Interviewer: A tryptophan on a loop stands out in this largely helical site on an HCP-like protein from leotiomyceta. The target sequence, possibly one domain of the protein, is: MFAWLADPKGANNPLSQVLYGLALRHGWGCEPDVERGVTYLTAAASNAATVEQLALQAGLKKGGAYKGELVLAIFELGNSFRHGWGTAKDPVAAKQYYETAANLGDTDAMNEAAWCYVEGFGCKKDKAEMQSLVT

The starting design, a 71-residue minibinder, is: QKKSEREKEIYKLLKKYAERIAETADEETIRILEELAKEHPAFAEFFQQFIKLLKEEMKEKRLKKKKLKKQ

Backbone model:
Amino acid sequence: MFAWLADPKGANNPLSQVLYGLALRHGWGCEPDVERGVTYLTAAASNAATVEQLALQAGLKKGGAYKGELVLAIFELGNSFRHGWGTAKDPVAAKQYYETAANLGDTDAMNEAAWCYVEGFGCKKDKAEMQSLVT
Amino acid sequence: QKKSEREKEIYKLLKKYAERIAETADEETIRILEELAKEHPAFAEFFQQFIKLLKEEMKEKRLKKKKLKKQ
């Protein structure tokens, strides 16, 4: 039962949220639930991004306390919109999520964003943009 | 039935997830996950499998850091 991941001690932790969201998507230890899965992935991305923004505003140079969780949640949200897992299919959103994760340094996202430009998925076909992503 | 292929896909996904989290993970991350596994026994197998993979990825990244530091 995943209700314990939602309790106050772990409820807003991006690590717990991303893992719970992925467990719901794939049915690991639970019945699969892609709609709840995308909700937790969204919360993880939002909470990780908020922690990053607050650290930058406070002048902290050690950013990225939840960068891995942020990148994972953003990349997997791209997959959610690409395949319609818990959402309506949205190629434009999927491509934008892949580019965001790529800008954060995720190499799988670089390849997926490049694939979007090759196939015209959520964007106009653009071999020059594809080349800039596969450095 | 697709049980064996599903298990292979789960492992592959968990390894990919661990690789991403290992970018910023430290020993505090491991302690938090181990505490979550103890407090949530229904997920113990899932958490322990993920912790194992995360530790492996952190060890690999630590070795790469040592190599770079020697310059």
């Amino acid at each position: 039962m995943f209700a314990w991941l939602a309790d106050p001690k772990g409820a807003n932790n991006p690590l717990s949220q991303v893992l719970y969201g992925l467990a719901l998507r794939h049915g690991w230890g639970c019945e699969p639930d892609v709609e709840r899965g995308v909700t937790y992935l969204t919360a993880a991305a939002s909470n990780a991004a908020t922690v990053e923004q607050l650290a930058l505003q406070a002048g902290l140079k050690k950013g990225g306390a939840y960068k891995g969780e942020l990148v994972l949640a953003i990349f997997e949200l791209g997959n959610s919109f690409r395949h319609g897992w818990g959402t309506a299919k949205d190629p434009v959103a999927a491509k934008q999520y892949y580019e965001t994760a790529a800008n954060l340094g995720d190499t799988d996202a670089m390849n997926e964003a490049a694939w979007c430009y090759v196939e015209g998925f959520g964007c106009k076909k653009d071999k020059a943009e594809m080349q800039s992503l596969v450095t | 039935q697709k049980k064996s292929e599903r298990e292979k896909e789960i492992y592959k996904l968990l390894k990919k997830y661990a690789e991403r989290i290992a970018e910023t993970a430290d020993e505090e991350t491991i302690r938090i996950l181990e505490e979550l596994a103890k407090e949530h026994p229904a997920f113990a197998e899932f958490f322990q499998q993920f912790i194992k993979l995360l530790k492996e990825e952190m060890k690999e990244k630590r070795l790469k850091k040592k190599k770079l530091k020697k310059q």

What kind of evidence do we have?

Designer: Every structure and binding outcome here is computed, with nothing measured.

Interviewer: The first round mutates the binder's helix 2, L to F at position 33. What happens?

Designer: The variant is a poorer predicted binder. Binder L33 rests against target L15, and with phenylalanine the complex has no reliable predicted arrangement. The ring may be too bulky for that space.

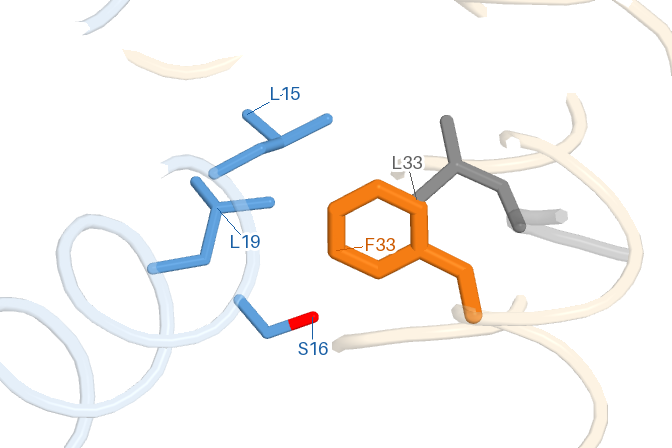
L to F at position 33, with the old side chain gray, the new one orange, and target L15, S16 and L19 blue. Each close-up shows one of several predicted models, with close polar atoms joined by dashes; the text follows the consensus of the predictions, so the two can differ.

Interviewer: What about H to Y at position 40, in a binder loop?

Designer: Predicted binding is about the same. The histidine has no stable partner, whereas tyrosine lies against target M1 and F2 and hydrogen bonds to their backbone. Contacts with a possibly mobile chain end may be worth little.

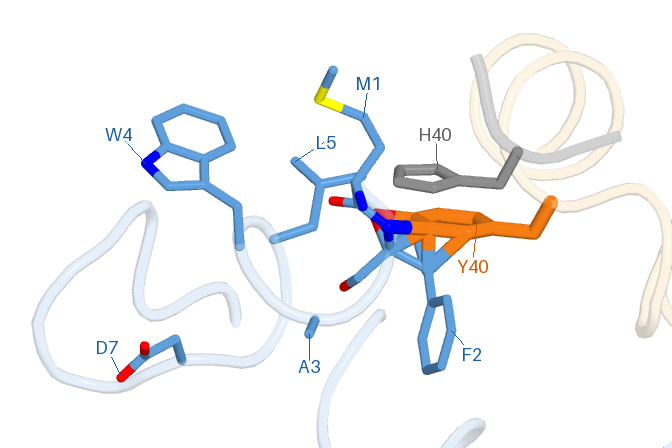
H to Y at position 40, with target M1, F2 and W4.

Interviewer: And F to I at position 47, in helix 3?

Designer: It is a comparable predicted binder. Isoleucine gives up the ring's contact with target L19, which suggests that contact is dispensable here, perhaps because binder F46 and F50 also cover that leucine.

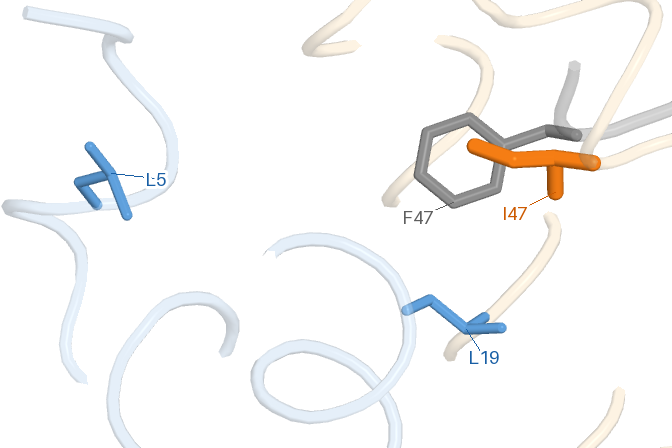
F to I at position 47, with target L5 and L19.

Interviewer: How does L to I at position 36 fare, in helix 2?

Designer: Predicted binding hardly moves. Leucine only grazes target S16, while isoleucine meets target W4, with no evident benefit. The starting design remains the running best.

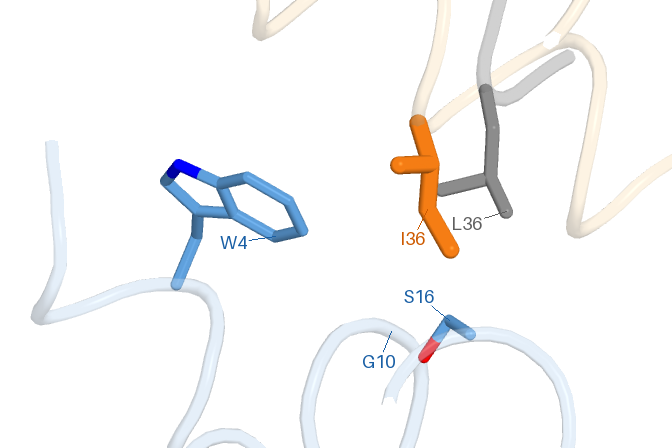
L to I at position 36, with target W4, G10 and S16.

Interviewer: What comes of F to M at position 43, in helix 3?

Designer: That gives a better predicted binder, which becomes the running best. Phenylalanine just brushes target G29, but methionine nestles among target Y20, A23, G29 and C30. Its flexible chain probably follows a surface that the rigid ring cannot.

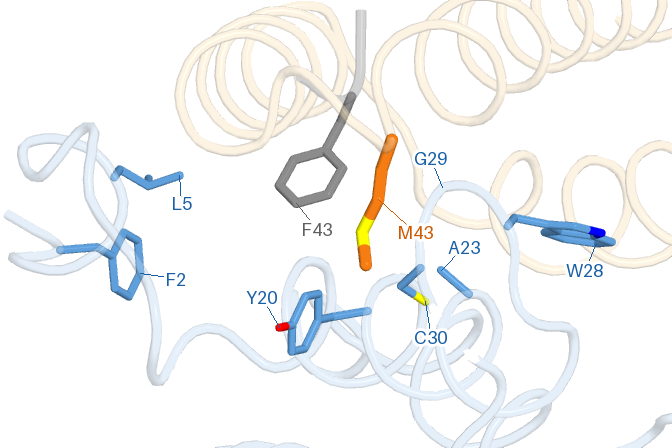
F to M at position 43, with target Y20, A23, G29 and C30.

Interviewer: From there, what about M to V at position 43?

Designer: Valine makes a far poorer predicted binder, so methionine stays. No dependable model of the complex emerges. Valine is plausibly too short to reach methionine's partners, and its branching near the backbone is less suited to a helix.

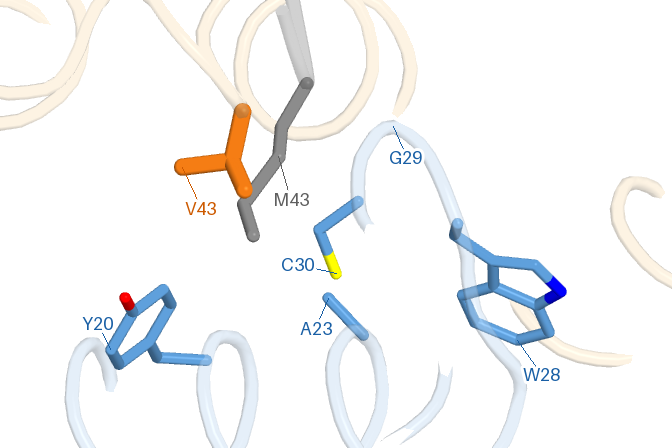
M to V at position 43, with target Y20, A23, G29 and C30.

Interviewer: And T to H at position 29, in helix 2?

Designer: This is a better predicted binder, and the mutation joins M43 in the running best. Threonine touches target L15. Histidine keeps that contact, reaches target Y66 and hydrogen bonds to target E69. A polar ring seems to suit this mix of hydrophobic and acidic neighbours, although binder M43 loses touch with target C30.

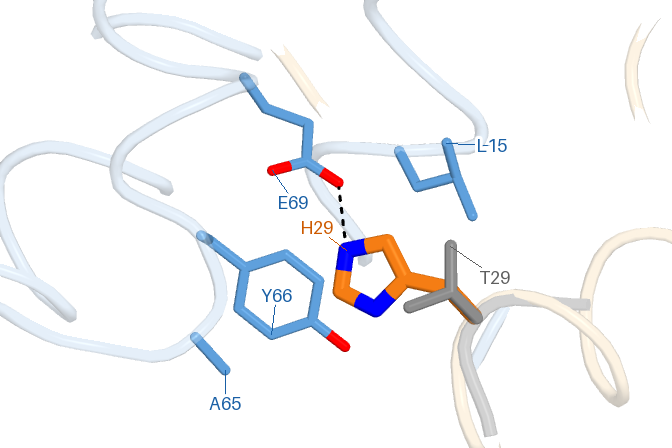
T to H at position 29, with target L15, A65, Y66 and E69.

Interviewer: What does T to Y at position 24 do, in helix 1?

Designer: It yields a poorer predicted binder. Threonine hydrogen bonds to the backbone of target A65 and G68, whereas tyrosine simply leans on target G68 and E69. Among other shifts, the salt bridge from binder K16 to target D108 disappears. The large ring may nudge the helix out of place.

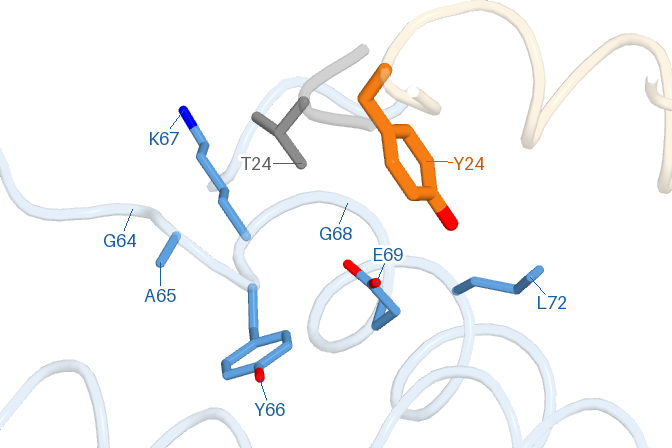
T to Y at position 24, with target A65, G68 and E69.

Interviewer: How about K to W at position 65, in helix 3?

Designer: Predicted binding is essentially unchanged. Neither side chain makes lasting contact with the target, so the tryptophan presumably has nothing to bury itself against.

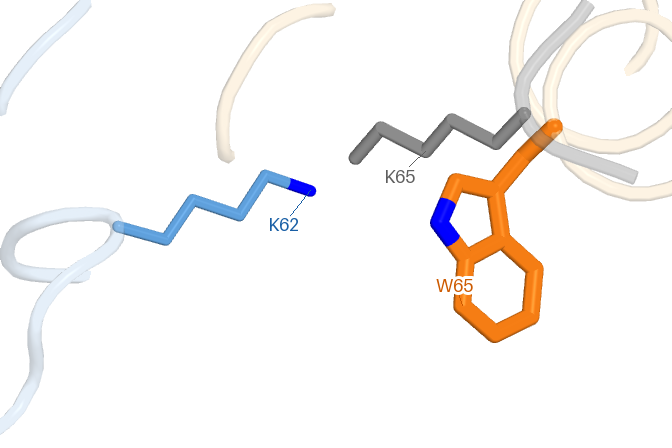
K to W at position 65, with target K62.

Interviewer: The next round takes I to L at position 21, in helix 1. What follows?

Designer: The result is a poorer predicted binder. Isoleucine fits against target L15, E69 and L72. Leucine trades the first of these for target G68, and binder H29 loses its contact with target Y66. The two side chains are the same size, so shape appears to matter.

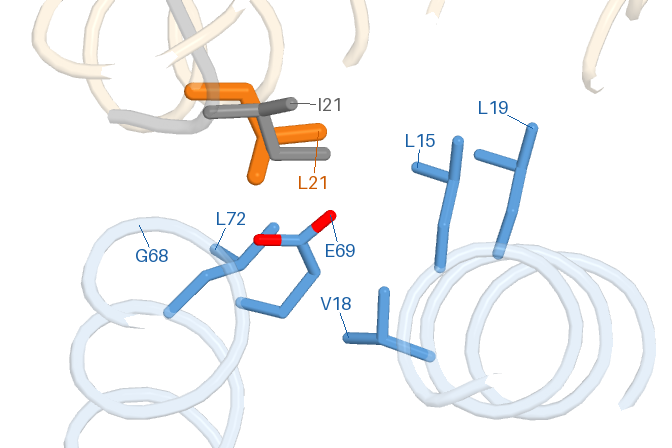
I to L at position 21, with target L15, G68, E69 and L72.

Interviewer: And I to N at position 21?

Designer: That variant is a far poorer predicted binder, and it cannot be placed on the target with confidence. A polar amide between the target's leucines would probably shed water without enough hydrogen bonds in return.

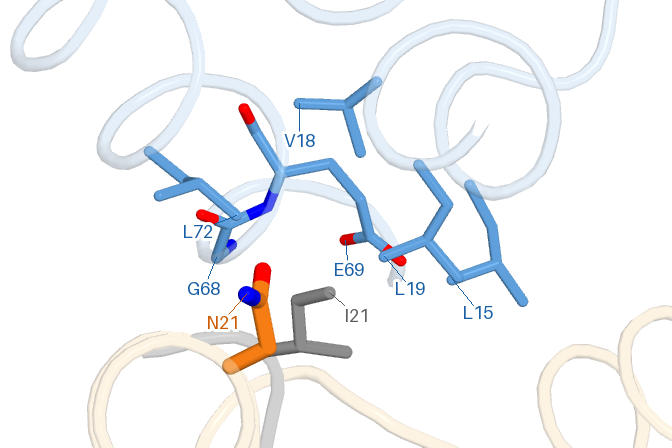
I to N at position 21, laid onto the earlier design's pose, with target L15, E69 and L72.

Interviewer: What about I to S at position 21?

Designer: Serine makes a poorer predicted binder than the running best. It hydrogen bonds to target E69 but loses isoleucine's packing, and binder L13 and Y17 both let go of target W28. The new bond apparently cannot replace a well-fitted hydrophobic side chain.

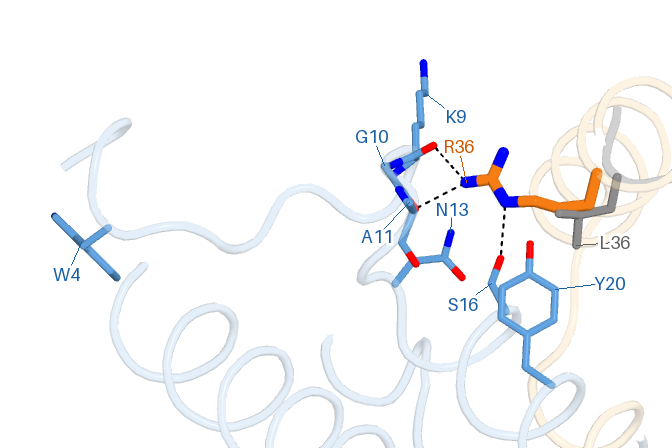
I to S at position 21, with target L15, E69 and L72.

Interviewer: And L to R at position 36, in helix 2?

Designer: It is a similar predicted binder. In the running best, leucine touches target W4 and S16, while arginine keeps only the serine and hydrogen bonds to it. This position seems tolerant of quite different chemistry.

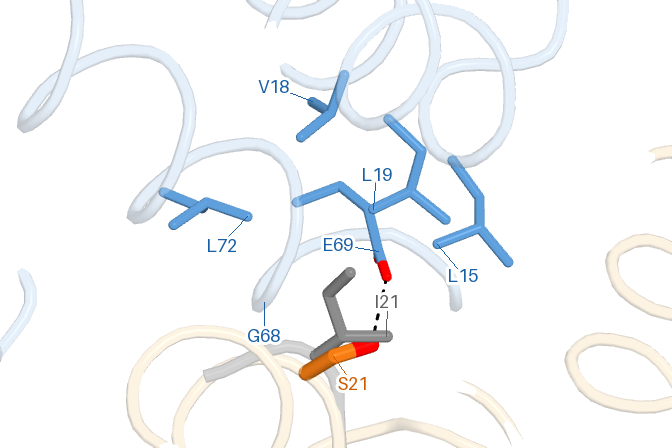
L to R at position 36, with target W4 and S16.

Interviewer: Those two rounds and their placements need checking against the order of mutations. Which comes first?

Designer: L to R at position 36 comes before I to S at position 21. Both start from the same running best, and neither is kept.

Interviewer: What happens with L to Y at position 14, in helix 1?

Designer: Predicted binding stays level. Both residues lie against target W28, and the aromatic ring seems to offer nothing beyond what leucine supplies.

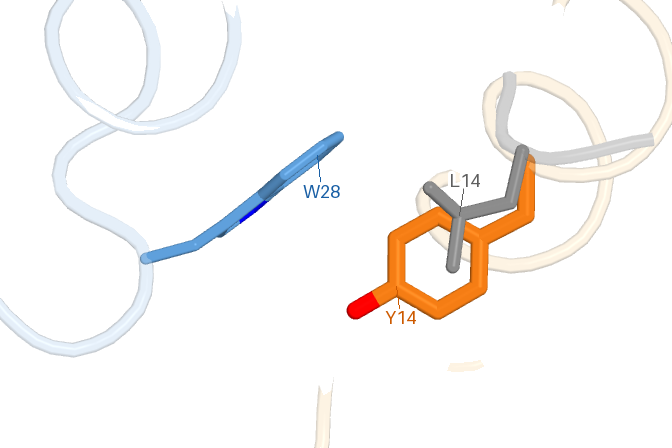
L to Y at position 14, with target W28.

Interviewer: And A to Y at position 25, in the loop after helix 1?

Designer: It is a far poorer predicted binder, with no trustworthy placement on the target. Alanine has no stable target contact, so the contacts don't explain this. Tyrosine might crowd the binder's own turn.

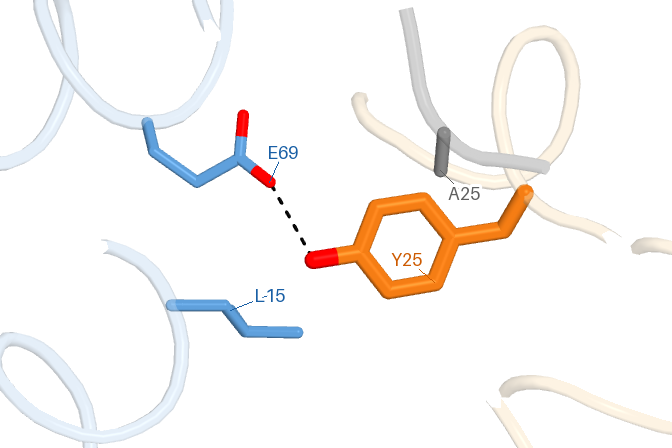
A to Y at position 25, with target L15 and E69.

Interviewer: How does R to K at position 20 fare, in helix 1?

Designer: Lysine gives a far better predicted binder and is carried forward with H29 and M43. Both side chains lie along target L72, F75 and D106 and form salt bridges with target D106 and D108, so the local contacts don't account for the gain. Elsewhere, binder I32 picks up target N13, and binder M43 gains target A23 and C30. Perhaps the shorter side chain lets the whole binder settle closer.

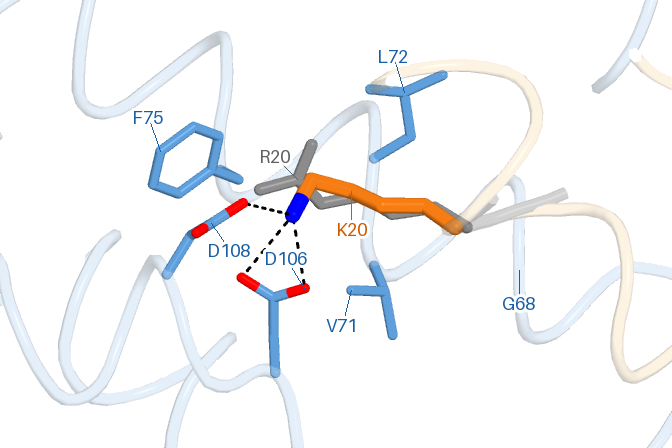
R to K at position 20, with target L72, F75, D106 and D108.

Interviewer: What about Y to I at position 17, in the same helix?

Designer: That is a poorer predicted binder. Tyrosine contacts target L22, W28 and L72 and hydrogen bonds to target H26. Isoleucine retains only the leucines, and binder K20 slips off target L72 and F75. The ring's reach and its hydroxyl probably both help.

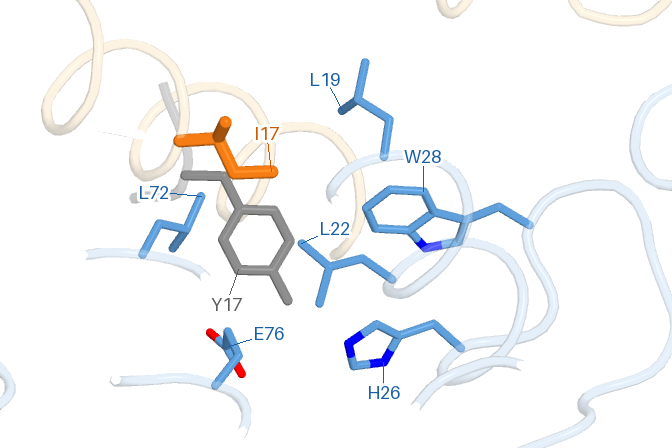
Y to I at position 17, with target L22, H26, W28 and L72.

Interviewer: And A to K at position 42, in helix 3?

Designer: The mutation makes a poorer predicted binder. Either residue only skims target G29, leaving the cause unclear. Binder F46 gains contacts while binder H29, H40 and M43 lose some, which may reflect a less favorable seating.

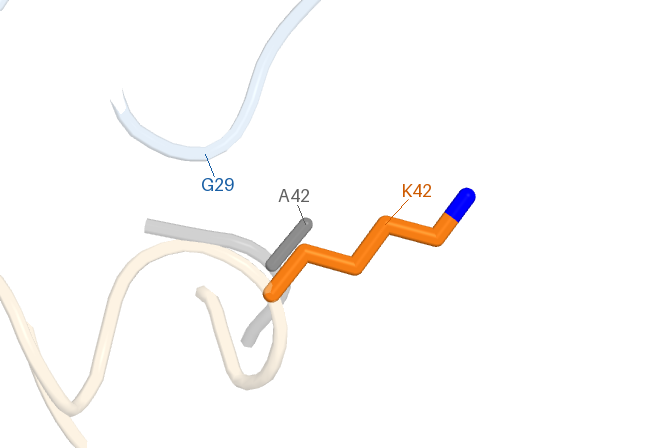
A to K at position 42, with target G29.

Interviewer: Which design is best overall?

Designer: The one combining R to K at position 20, T to H at position 29 and F to M at position 43. It is a far better predicted binder than the start, and its interface is modelled with confidence.

Its sequence is: QKKSEREKEIYKLLKKYAEKIAETADEEHIRILEELAKEHPAMAEFFQQFIKLLKEEMKEKRLKKKKLKKQ

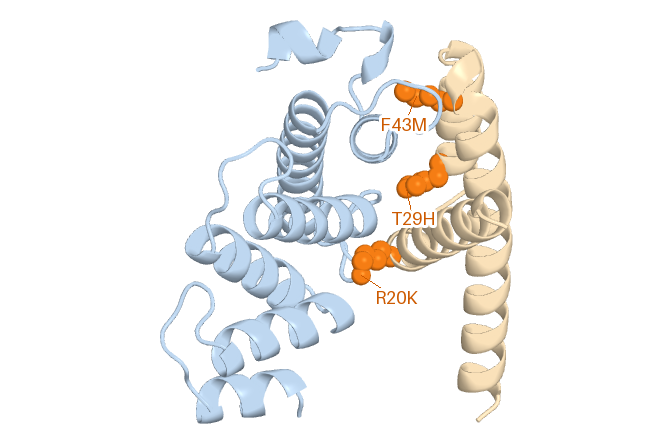
The final complex, with the target pale blue, the binder pale orange and the side chains that differ from the start as orange spheres.

Interviewer: So what does this target want from a binder?

Designer: Along binder helix 1, the predictions favor hydrophobic residues at positions 10, 13 and 14 around target W28, with tyrosine at 17 reaching both that tryptophan and target H26. Positive charges at binder positions 16 and 20 face the target's acidic D106 and D108 patch, with lysine preferred to arginine at 20. Isoleucine suits position 21, and threonine at 24 bonds to the target backbone.

On the binder's other helices, they favor histidine at 29 beside target Y66 and E69, leucine at 33 against target L15 and L19, and flexible methionine at 43 beside target Y20 and A23. They disfavor bulky aromatics at binder positions 24, 25 and 33, leucine or small polar residues at 21, isoleucine at 17, lysine at 42 and valine at 43.